# Side-chain substitutions in an antibody designed against cytochrome c556

The target is cytochrome c556 from Betaproteobacteria. Its site consists of helical surfaces and adjoining loops, and the binder is an antibody Fv.

Target sequence: MKLKHLILAAIAPTLVAGTGLAYAQFKKPEDAIKYRQSAFTVMANSFGKIAAVVKGEAPFNKDEVAKNAAVVAMISTLPWQAFGPGTEGGNALPGVWSDNAKFKAAGEKMQLAVASLNTAAQSGDQEAIKKAFGAAGATCKGCHDDFKKK

Starting Fv: VH: QVQLQQSGPRLVRPSQTLSLTCAISGDSIDSFFSDWSWIRQSPSRGLEWLGRTMPYRPGGDDYAVSVKSRITVNPDTSRNQFTLQLNSVTPEDTALYYCARREFGFLPDEKEKYYWGQGTLVTVSS VL: QSALTQPASVSGSPGQSITISCTGTSSDVGRYQYFSWYQQHPDKAPKVLLYEVSKRPSGVSSRFSGSKSGNTASLTISGLQAEDQADYHCSSYAGSSGWVFGGGTKLTVL

The predicted pose of the binder on its target:
Amino acid sequence: MKLKHLILAAIAPTLVAGTGLAYAQFKKPEDAIKYRQSAFTVMANSFGKIAAVVKGEAPFNKDEVAKNAAVVAMISTLPWQAFGPGTEGGNALPGVWSDNAKFKAAGEKMQLAVASLNTAAQSGDQEAIKKAFGAAGATCKGCHDDFKKK
Amino acid sequence: QVQLQQSGPRLVRPSQTLSLTCAISGDSIDSFFSDWSWIRQSPSRGLEWLGRTMPYRPGGDDYAVSVKSRITVNPDTSRNQFTLQLNSVTPEDTALYYCARREFGFLPDEKEKYYWGQGTLVTVSS
Amino acid sequence: QSALTQPASVSGSPGQSITISCTGTSSDVGRYQYFSWYQQHPDKAPKVLLYEVSKRPSGVSSRFSGSKSGNTASLTISGLQAEDQADYHCSSYAGSSGWVFGGGTKLTVL
């Protein structure tokens, strides 16, 4: 035996486990859960700053709104890669995987809505921003109502 | 439907910490775009907003300047409740304490929704 | 003292209209759109009548309307009814100060 007899005995279980998840971007399911939760936290923070403006709790500043809308749009493309097979858990309901087509459609609807919000924010048109913010918020709520634990 | 149920002591001695709990039923404390606040009312100062927690804006919790150094508002998702802790109380903290929820409307014709706890009269005295 | 100034009392007869004023500063009422009116009956929690100056939550009668000009906001109650007899409080967002309230106005319906 090599001094690493564990290597030979462990190769089959390790390779099976590793190859079962070989193309996942995350070593462990916990890492995927942490990644998507962190991405949503960053989005929620920036989206909340825009919400304060829309709700009249902060004055309008075009550059600040544009910056936060750009963050939301960019980060909105990231969480979906962390919902691959074997990543069940966190606050996600089983429907994310059992009704995956519906989940993907909800995610795409949200990405389009926040992209529109980003476009409106770059224009500085406050009425366009309010409309796009409302539409984006509705897609966030819709996905959460269907796919997030209460 | 959604209900906010308050609990906590009615008498607290000066210099101690006042702790109140607001338990939520009918929805989750981390529901999207809701503010969860504590508000108090006394004859000498009327209504006072004390602070809020905002699950939709992590790190965005804010507090009234008058109590900022003494107050904490904490969500507890496992028990579906949020708490008020007010340190170093004096008789001037005697008031009727309310918890409240403000739920945002997203679409242009959606209206905000407001929910109140039943109130807890807290007396601070020796 | 309350941060916002309201009259201590107003009165009116059933069917009339009345207006309650609330005056703040350029750092609160004059700065922020988020401004609210509350109705409070004896021994009850306050109820939001208006938010964002003039928007009504569900279940609030269109007899209640609001406006704001400069540092002063107004609540108008048209078609007074006996159940409108209550205390009315105004509130404004005030930035780093949080939310500030008026001292309240007692409405008597004669």

All structures and binding outcomes here are computed, not measured. Residues are numbered sequentially along each chain, without an antibody numbering scheme. Each variant is made from, and compared with, the incumbent, meaning the best design so far.

## 1. What does light-chain Tyr32Asn do?

Predicted affinity decreases sharply. In the starting design, this CDR-L1 tyrosine rests against Glu57 in a target loop. With asparagine, the antibody cannot be placed reliably on the target, so its new contacts are unknown. A short amide probably cannot replace the ring's broad surface. The starting design remains the incumbent.

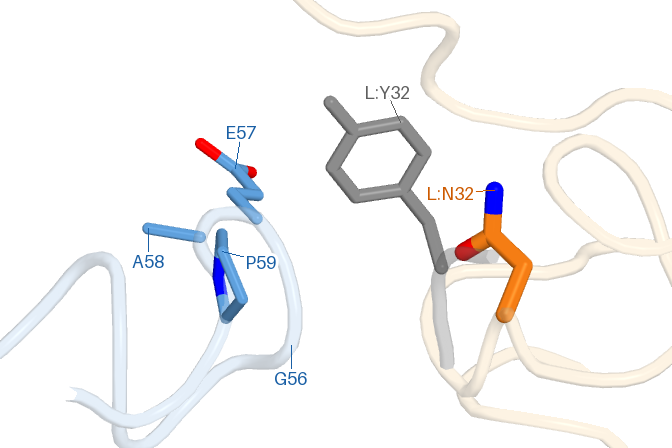
Light-chain Tyr32Asn is overlaid on the earlier pose, with the old side chain gray, the new one orange, and target Gly56, Glu57, Ala58 and Pro59 blue. Only one of the repeated predictions is pictured each time, with dashes for its possible hydrogen bonds; the text goes by what most predictions agree on, which may be fewer bonds.

## 2. How does heavy-chain Phe32Val fare?

This substitution is predicted to impair binding severely. The CDR-H1 phenylalanine lies against target Cys140 and His144, whereas the valine variant has no dependable modelled position. Valine is also hydrophobic, which suggests that reach or ring shape matters here. Phenylalanine stays.

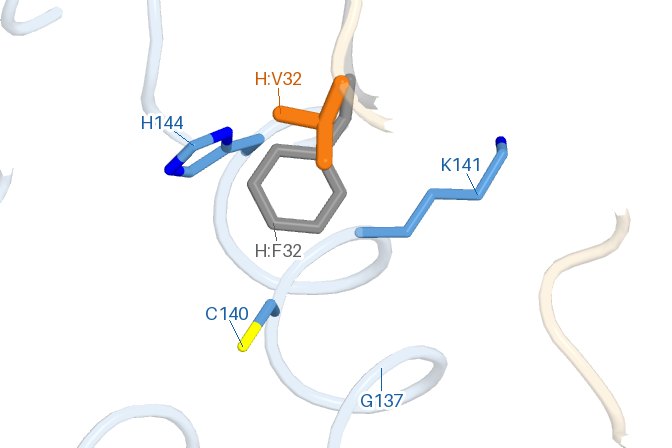
Heavy-chain Phe32Val is overlaid on the earlier pose beside target Gly137, Cys140, Lys141 and His144.

## 3. What follows from heavy-chain Phe33Leu?

The change is expected to enhance affinity. Phenylalanine at this CDR-H1 position touches target Phe47, while leucine meets target Phe133 instead. Both contacts are hydrophobic, but the smaller, more flexible leucine may fit this part of the surface more comfortably. The variant becomes the incumbent.

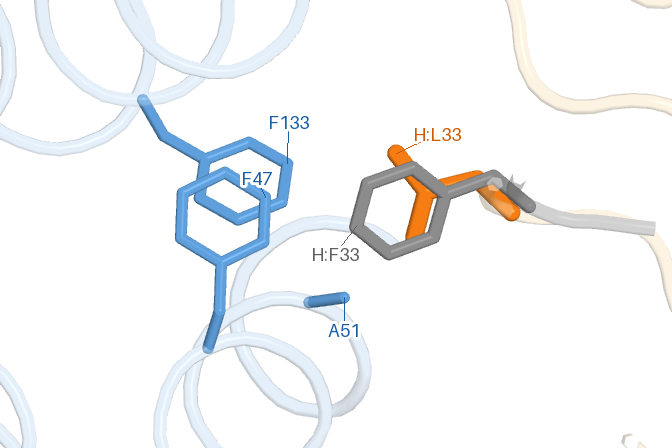
Heavy-chain Phe33Leu is shown with target Phe47, Ala51 and Phe133.

## 4. What is the effect of light-chain Trp99Tyr?

Predicted affinity increases greatly. The CDR-L3 tryptophan lies against target Glu57, and tyrosine forms a hydrogen bond to it, plausibly because its hydroxyl is well placed for the carboxylate.

Elsewhere, heavy-chain Phe32 gains contact with target Gly137 and Lys141, and heavy-chain Arg102 adds a hydrogen bond to the backbone of target Lys55. The benefit may therefore extend across the interface. The new incumbent carries light-chain Tyr99 alongside heavy-chain Leu33.

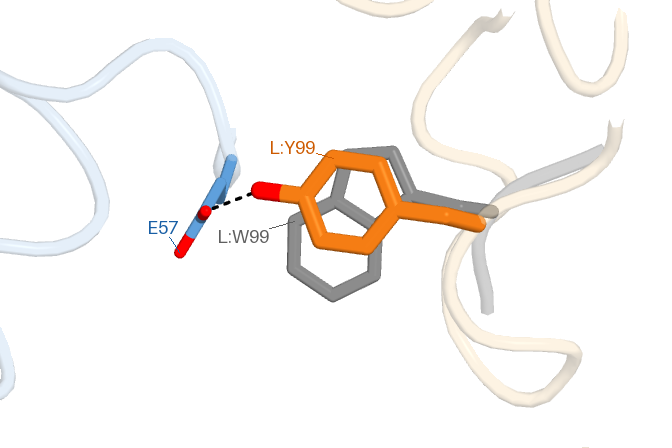
Light-chain Trp99Tyr appears beside target Glu57.

## 5. How does heavy-chain Leu33Phe compare?

The reversal is a poorer predicted binder. In the incumbent, leucine touches target Phe133, and its backbone hydrogen-bonds to target Lys55. Phenylalanine reaches both target Phe47 and Phe133 but loses that bond, and heavy-chain Arg102 also loses its packing and hydrogen bond with target Lys55. The larger ring may buy its extra contact by displacing polar ones. Leucine is kept.

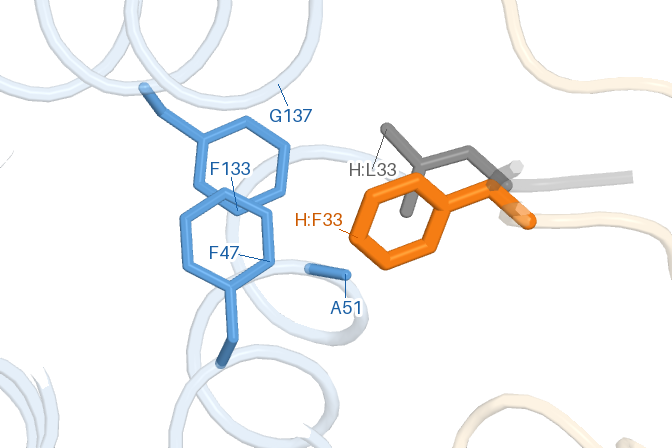
Heavy-chain Leu33Phe is drawn with target Phe47, Ala51, Phe133 and Gly137.

## 6. What happens with heavy-chain Phe104Thr?

The substitution is expected to reduce affinity greatly. This CDR-H3 phenylalanine spans target Val54, Lys55 and Phe133, touching two helical stretches at once. The threonine variant yields no trustworthy model of the complex. A small, partly polar side chain is probably unable to cover the same patch, and the incumbent stands.

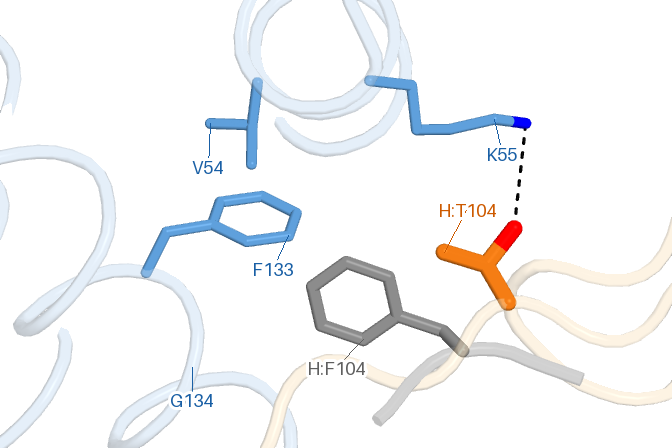
Heavy-chain Phe104Thr is shown near target Val54, Lys55, Phe133 and Gly134.

## 7. What does heavy-chain Pro58Glu/Phe104Tyr do?

Together, these substitutions are predicted to impair binding. The CDR-H2 proline sits against target Thr41 and Ala44, whereas glutamate only grazes target Thr41 and Asn45. In CDR-H3, tyrosine retains the phenylalanine's contacts with target Val54, Lys55 and Phe133. Heavy-chain Arg57 also gains a hydrogen bond to the backbone of target Gly48.

The contacts cast more suspicion on glutamate, but this pair alone cannot separate the two effects. Neither substitution is carried forward.

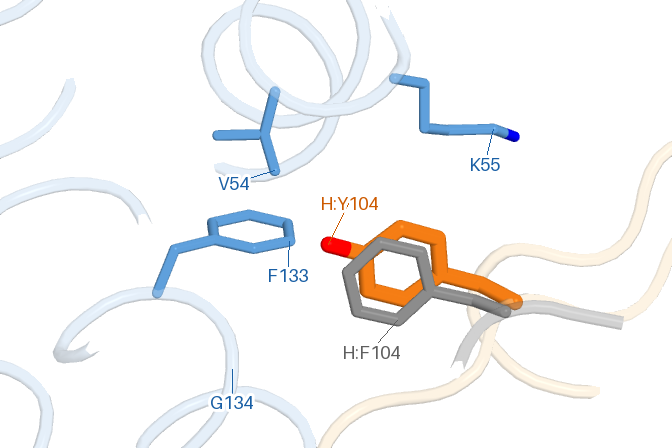
Heavy-chain Phe104Tyr appears with target Val54, Lys55, Phe133 and Gly134.

## 8. How does light-chain Tyr34Ser/Tyr93Phe fare?

The pair is predicted to improve binding. In CDR-L1, serine keeps the tyrosine's packing and backbone-to-backbone hydrogen bond with target Gly56. In CDR-L3, phenylalanine lies against target Glu57 just as tyrosine does. These unchanged contacts do not explain the gain.

Farther away, heavy-chain Arg57 bonds to the backbone of target Gly48, heavy-chain Pro58 adds packing against target Asn45, and a close approach of positive charges between heavy-chain Arg102 and target Lys55 disappears. Those shifts may outweigh a lost salt bridge between light-chain Glu52 and target Lys130. Both substitutions enter the incumbent, though neither can be credited alone.

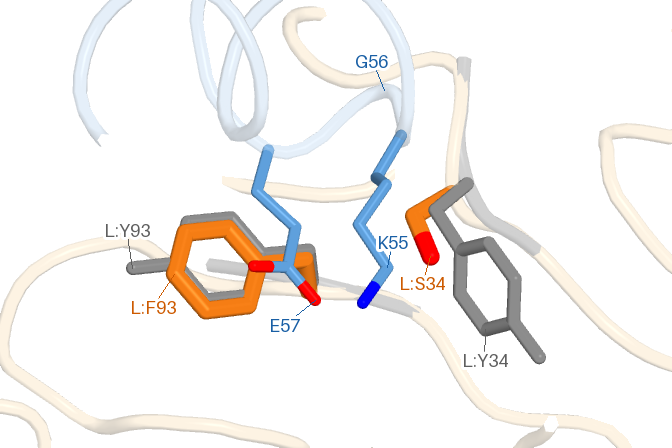
Light-chain Tyr34Ser/Tyr93Phe is drawn with target Lys55, Gly56 and Glu57.

## 9. What does heavy-chain Pro58Glu do by itself?

Predicted affinity decreases steeply. Proline nestles against target Thr41, Ala44 and Asn45, while glutamate makes no lasting target contact. Heavy-chain Leu33 and Arg102 also lose their hydrogen bonds to target Lys55. Proline's compact, rigid ring probably suits this uncharged patch better than a flexible acid does, which also fits variant 7. Proline stays.

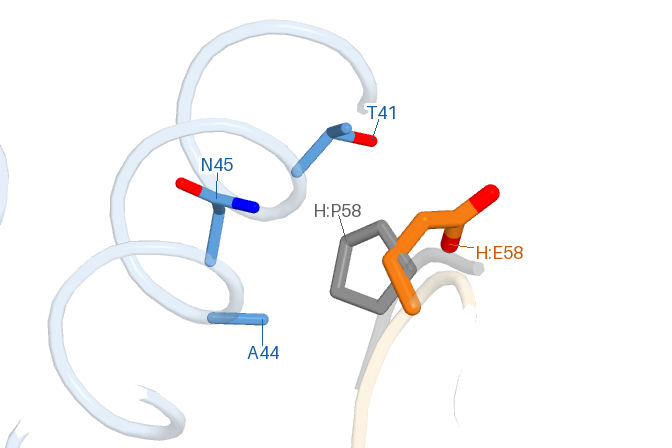
Heavy-chain Pro58Glu is shown beside target Thr41, Ala44 and Asn45.

## 10. What follows from heavy-chain Phe106Ile?

The variant is a much poorer predicted binder. The CDR-H3 ring lies along a target helix, over Gly134, Gly137, Ala138 and Lys141. Isoleucine keeps these contacts except for target Gly134, while heavy-chain Phe32 loses target Lys141 and His144. Glycine and alanine leave a shallow surface that may suit a flat ring better than a branched chain. The incumbent is unchanged.

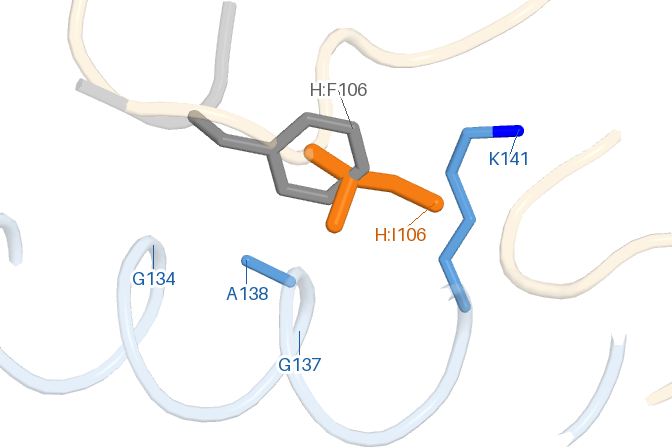
Heavy-chain Phe106Ile appears with target Gly134, Gly137, Ala138 and Lys141.

## 11. What is the effect of heavy-chain Arg102Glu?

This charge reversal is expected to hurt badly. The CDR-H3 arginine forms a salt bridge with target Glu57, leans on target Lys55 and hydrogen-bonds to that lysine's backbone. Glutamate holds no stable contact with the target. It cannot donate the hydrogen bond, and target Glu57 may repel it. Arginine is retained.

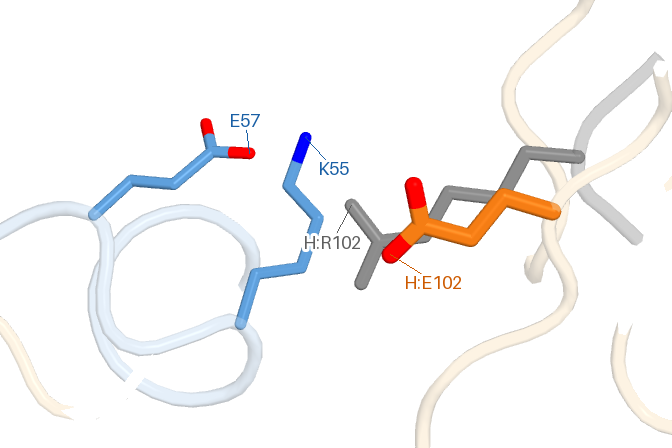
Heavy-chain Arg102Glu is drawn beside target Lys55 and Glu57.

## 12. How does heavy-chain Arg102Ser compare?

Serine is also expected to reduce affinity sharply. It keeps none of arginine's contacts with target Lys55 and Glu57, and heavy-chain Phe32 loses target Gly137 and Lys141. Because serine is neutral, repulsion cannot account for both results at this position. Losing arginine's long, positively charged side chain is the likelier common cause, and arginine again stays.

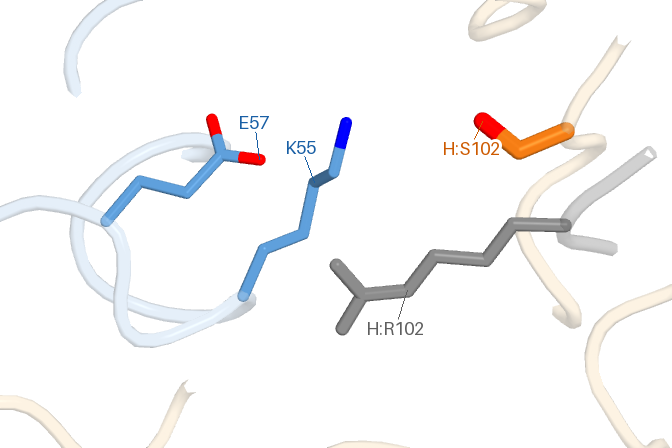
Heavy-chain Arg102Ser is shown with target Lys55 and Glu57.

## 13. What happens with heavy-chain Phe32Ala?

Predicted affinity decreases by a wide margin. In the incumbent, this ring touches target Phe47, Gly137, Cys140, Lys141 and His144. Alanine merely brushes target Lys141. New salt bridges from heavy-chain Asp27 to target Lys141 and from heavy-chain Asp30 to target Lys148 do not compensate. Taken with the valine variant, this suggests that the position needs a large side chain. Phenylalanine remains.

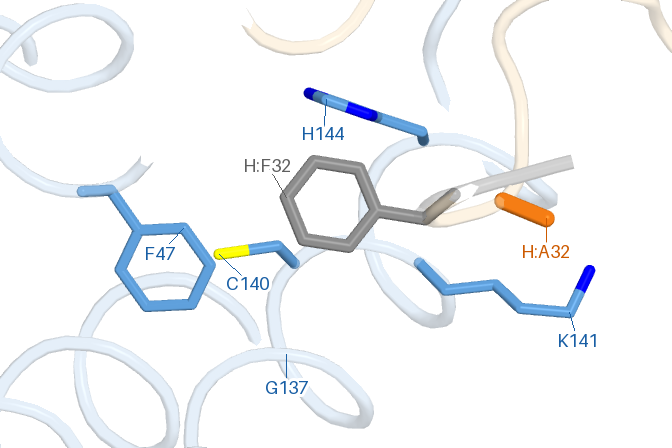
Heavy-chain Phe32Ala appears among target Phe47, Gly137, Cys140, Lys141 and His144.

## 14. What does heavy-chain Phe106Thr do?

The substitution is predicted to impair binding greatly. The ring's packing along target Gly134, Gly137, Ala138 and Lys141 gives way to glancing contact with target Lys130, Lys131 and Gly134. Since nonpolar isoleucine also fares badly, the missing flat surface probably matters beyond any added polarity. The incumbent holds.

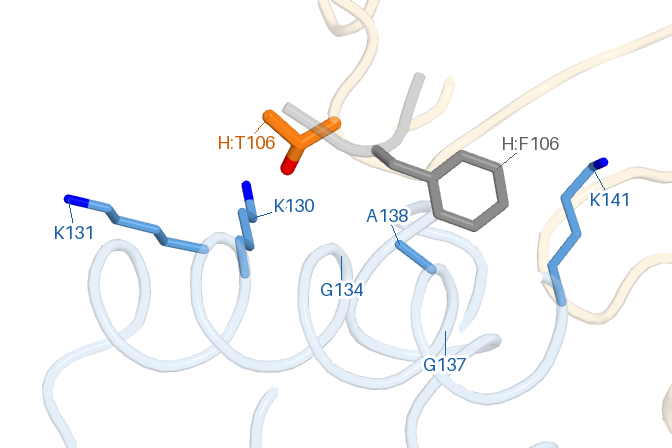
Heavy-chain Phe106Thr is drawn with target Lys130, Lys131, Gly134, Gly137, Ala138 and Lys141.

## 15. How does heavy-chain Asp35Gly fare?

This variant is a far poorer predicted binder. The CDR-H1 aspartate forms a salt bridge with target Lys55, although it also sits near the like-charged target Glu57. Glycine has no persistent target contact, and the hydrogen bond from heavy-chain Tyr56 to target Lys55 vanishes too. Holding the lysine appears to be worth the nearby repulsion, though glycine may also loosen the backbone. Aspartate is kept.

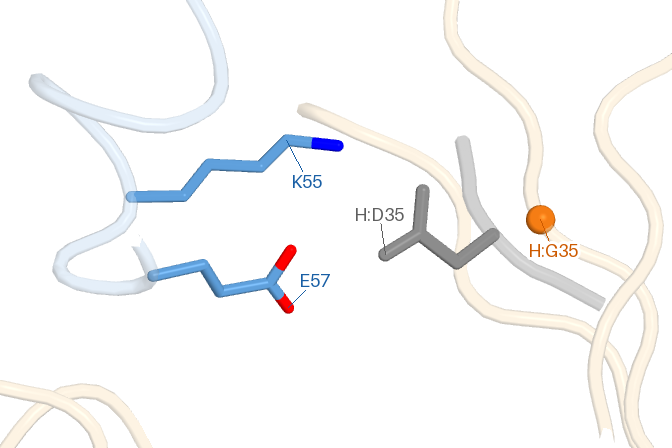
Heavy-chain Asp35Gly is shown near target Lys55 and Glu57.

## 16. What follows from light-chain Tyr99His?

The change is expected to reduce affinity. Histidine, like tyrosine, both touches and hydrogen-bonds to target Glu57, so the local contacts leave the result unexplained. Elsewhere, heavy-chain Arg57 and Arg102 lose their bonds to the backbones of target Gly48 and Lys55, respectively. The shorter side chain may shift how the antibody sits. Tyrosine stays.

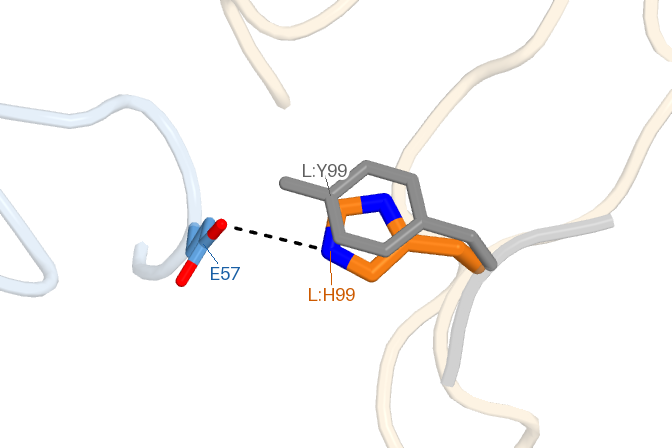
Light-chain Tyr99His appears beside target Glu57.

## The resulting design

The best design overall is variant 8, a far better predicted binder than the start, with a confidently modelled interface. It carries heavy-chain Phe33Leu and light-chain Tyr34Ser/Tyr93Phe/Trp99Tyr.

Final Fv: VH: QVQLQQSGPRLVRPSQTLSLTCAISGDSIDSFLSDWSWIRQSPSRGLEWLGRTMPYRPGGDDYAVSVKSRITVNPDTSRNQFTLQLNSVTPEDTALYYCARREFGFLPDEKEKYYWGQGTLVTVSS VL: QSALTQPASVSGSPGQSITISCTGTSSDVGRYQSFSWYQQHPDKAPKVLLYEVSKRPSGVSSRFSGSKSGNTASLTISGLQAEDQADYHCSSFAGSSGYVFGGGTKLTVL

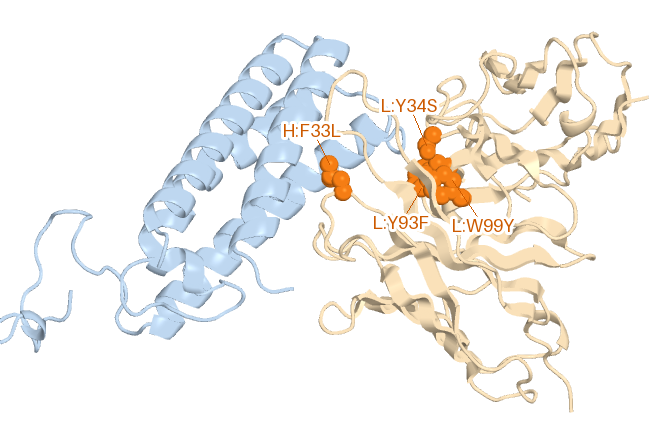
The final complex is shown with the target pale blue, the binder pale orange, and side chains that differ from the start as orange spheres.

## What this target wants from a binder

Along the target's helices, the predictions favor broad aromatic side chains at heavy-chain positions 32, 104 and 106, with phenylalanine the best of those tried. They prefer leucine to phenylalanine at heavy-chain 33, and proline at heavy-chain 58, facing target Thr41, Ala44 and Asn45.

Around target Lys55 and Glu57, they favor complementary charges: heavy-chain Asp35 for the lysine and heavy-chain Arg102 for the glutamate. Light-chain rings also gather around target Glu57, with Tyr32 providing packing and Tyr99 a hydrogen bond. Light-chain Ser34 and Phe93 are supported only as a pair.

The predictions argue against trading the heavy-chain rings at 32, 104 and 106, or light-chain Tyr32, for smaller side chains. They also disfavor glutamate at heavy-chain 58, tryptophan or histidine at light-chain 99, and removing the charge at heavy-chain 35 or 102.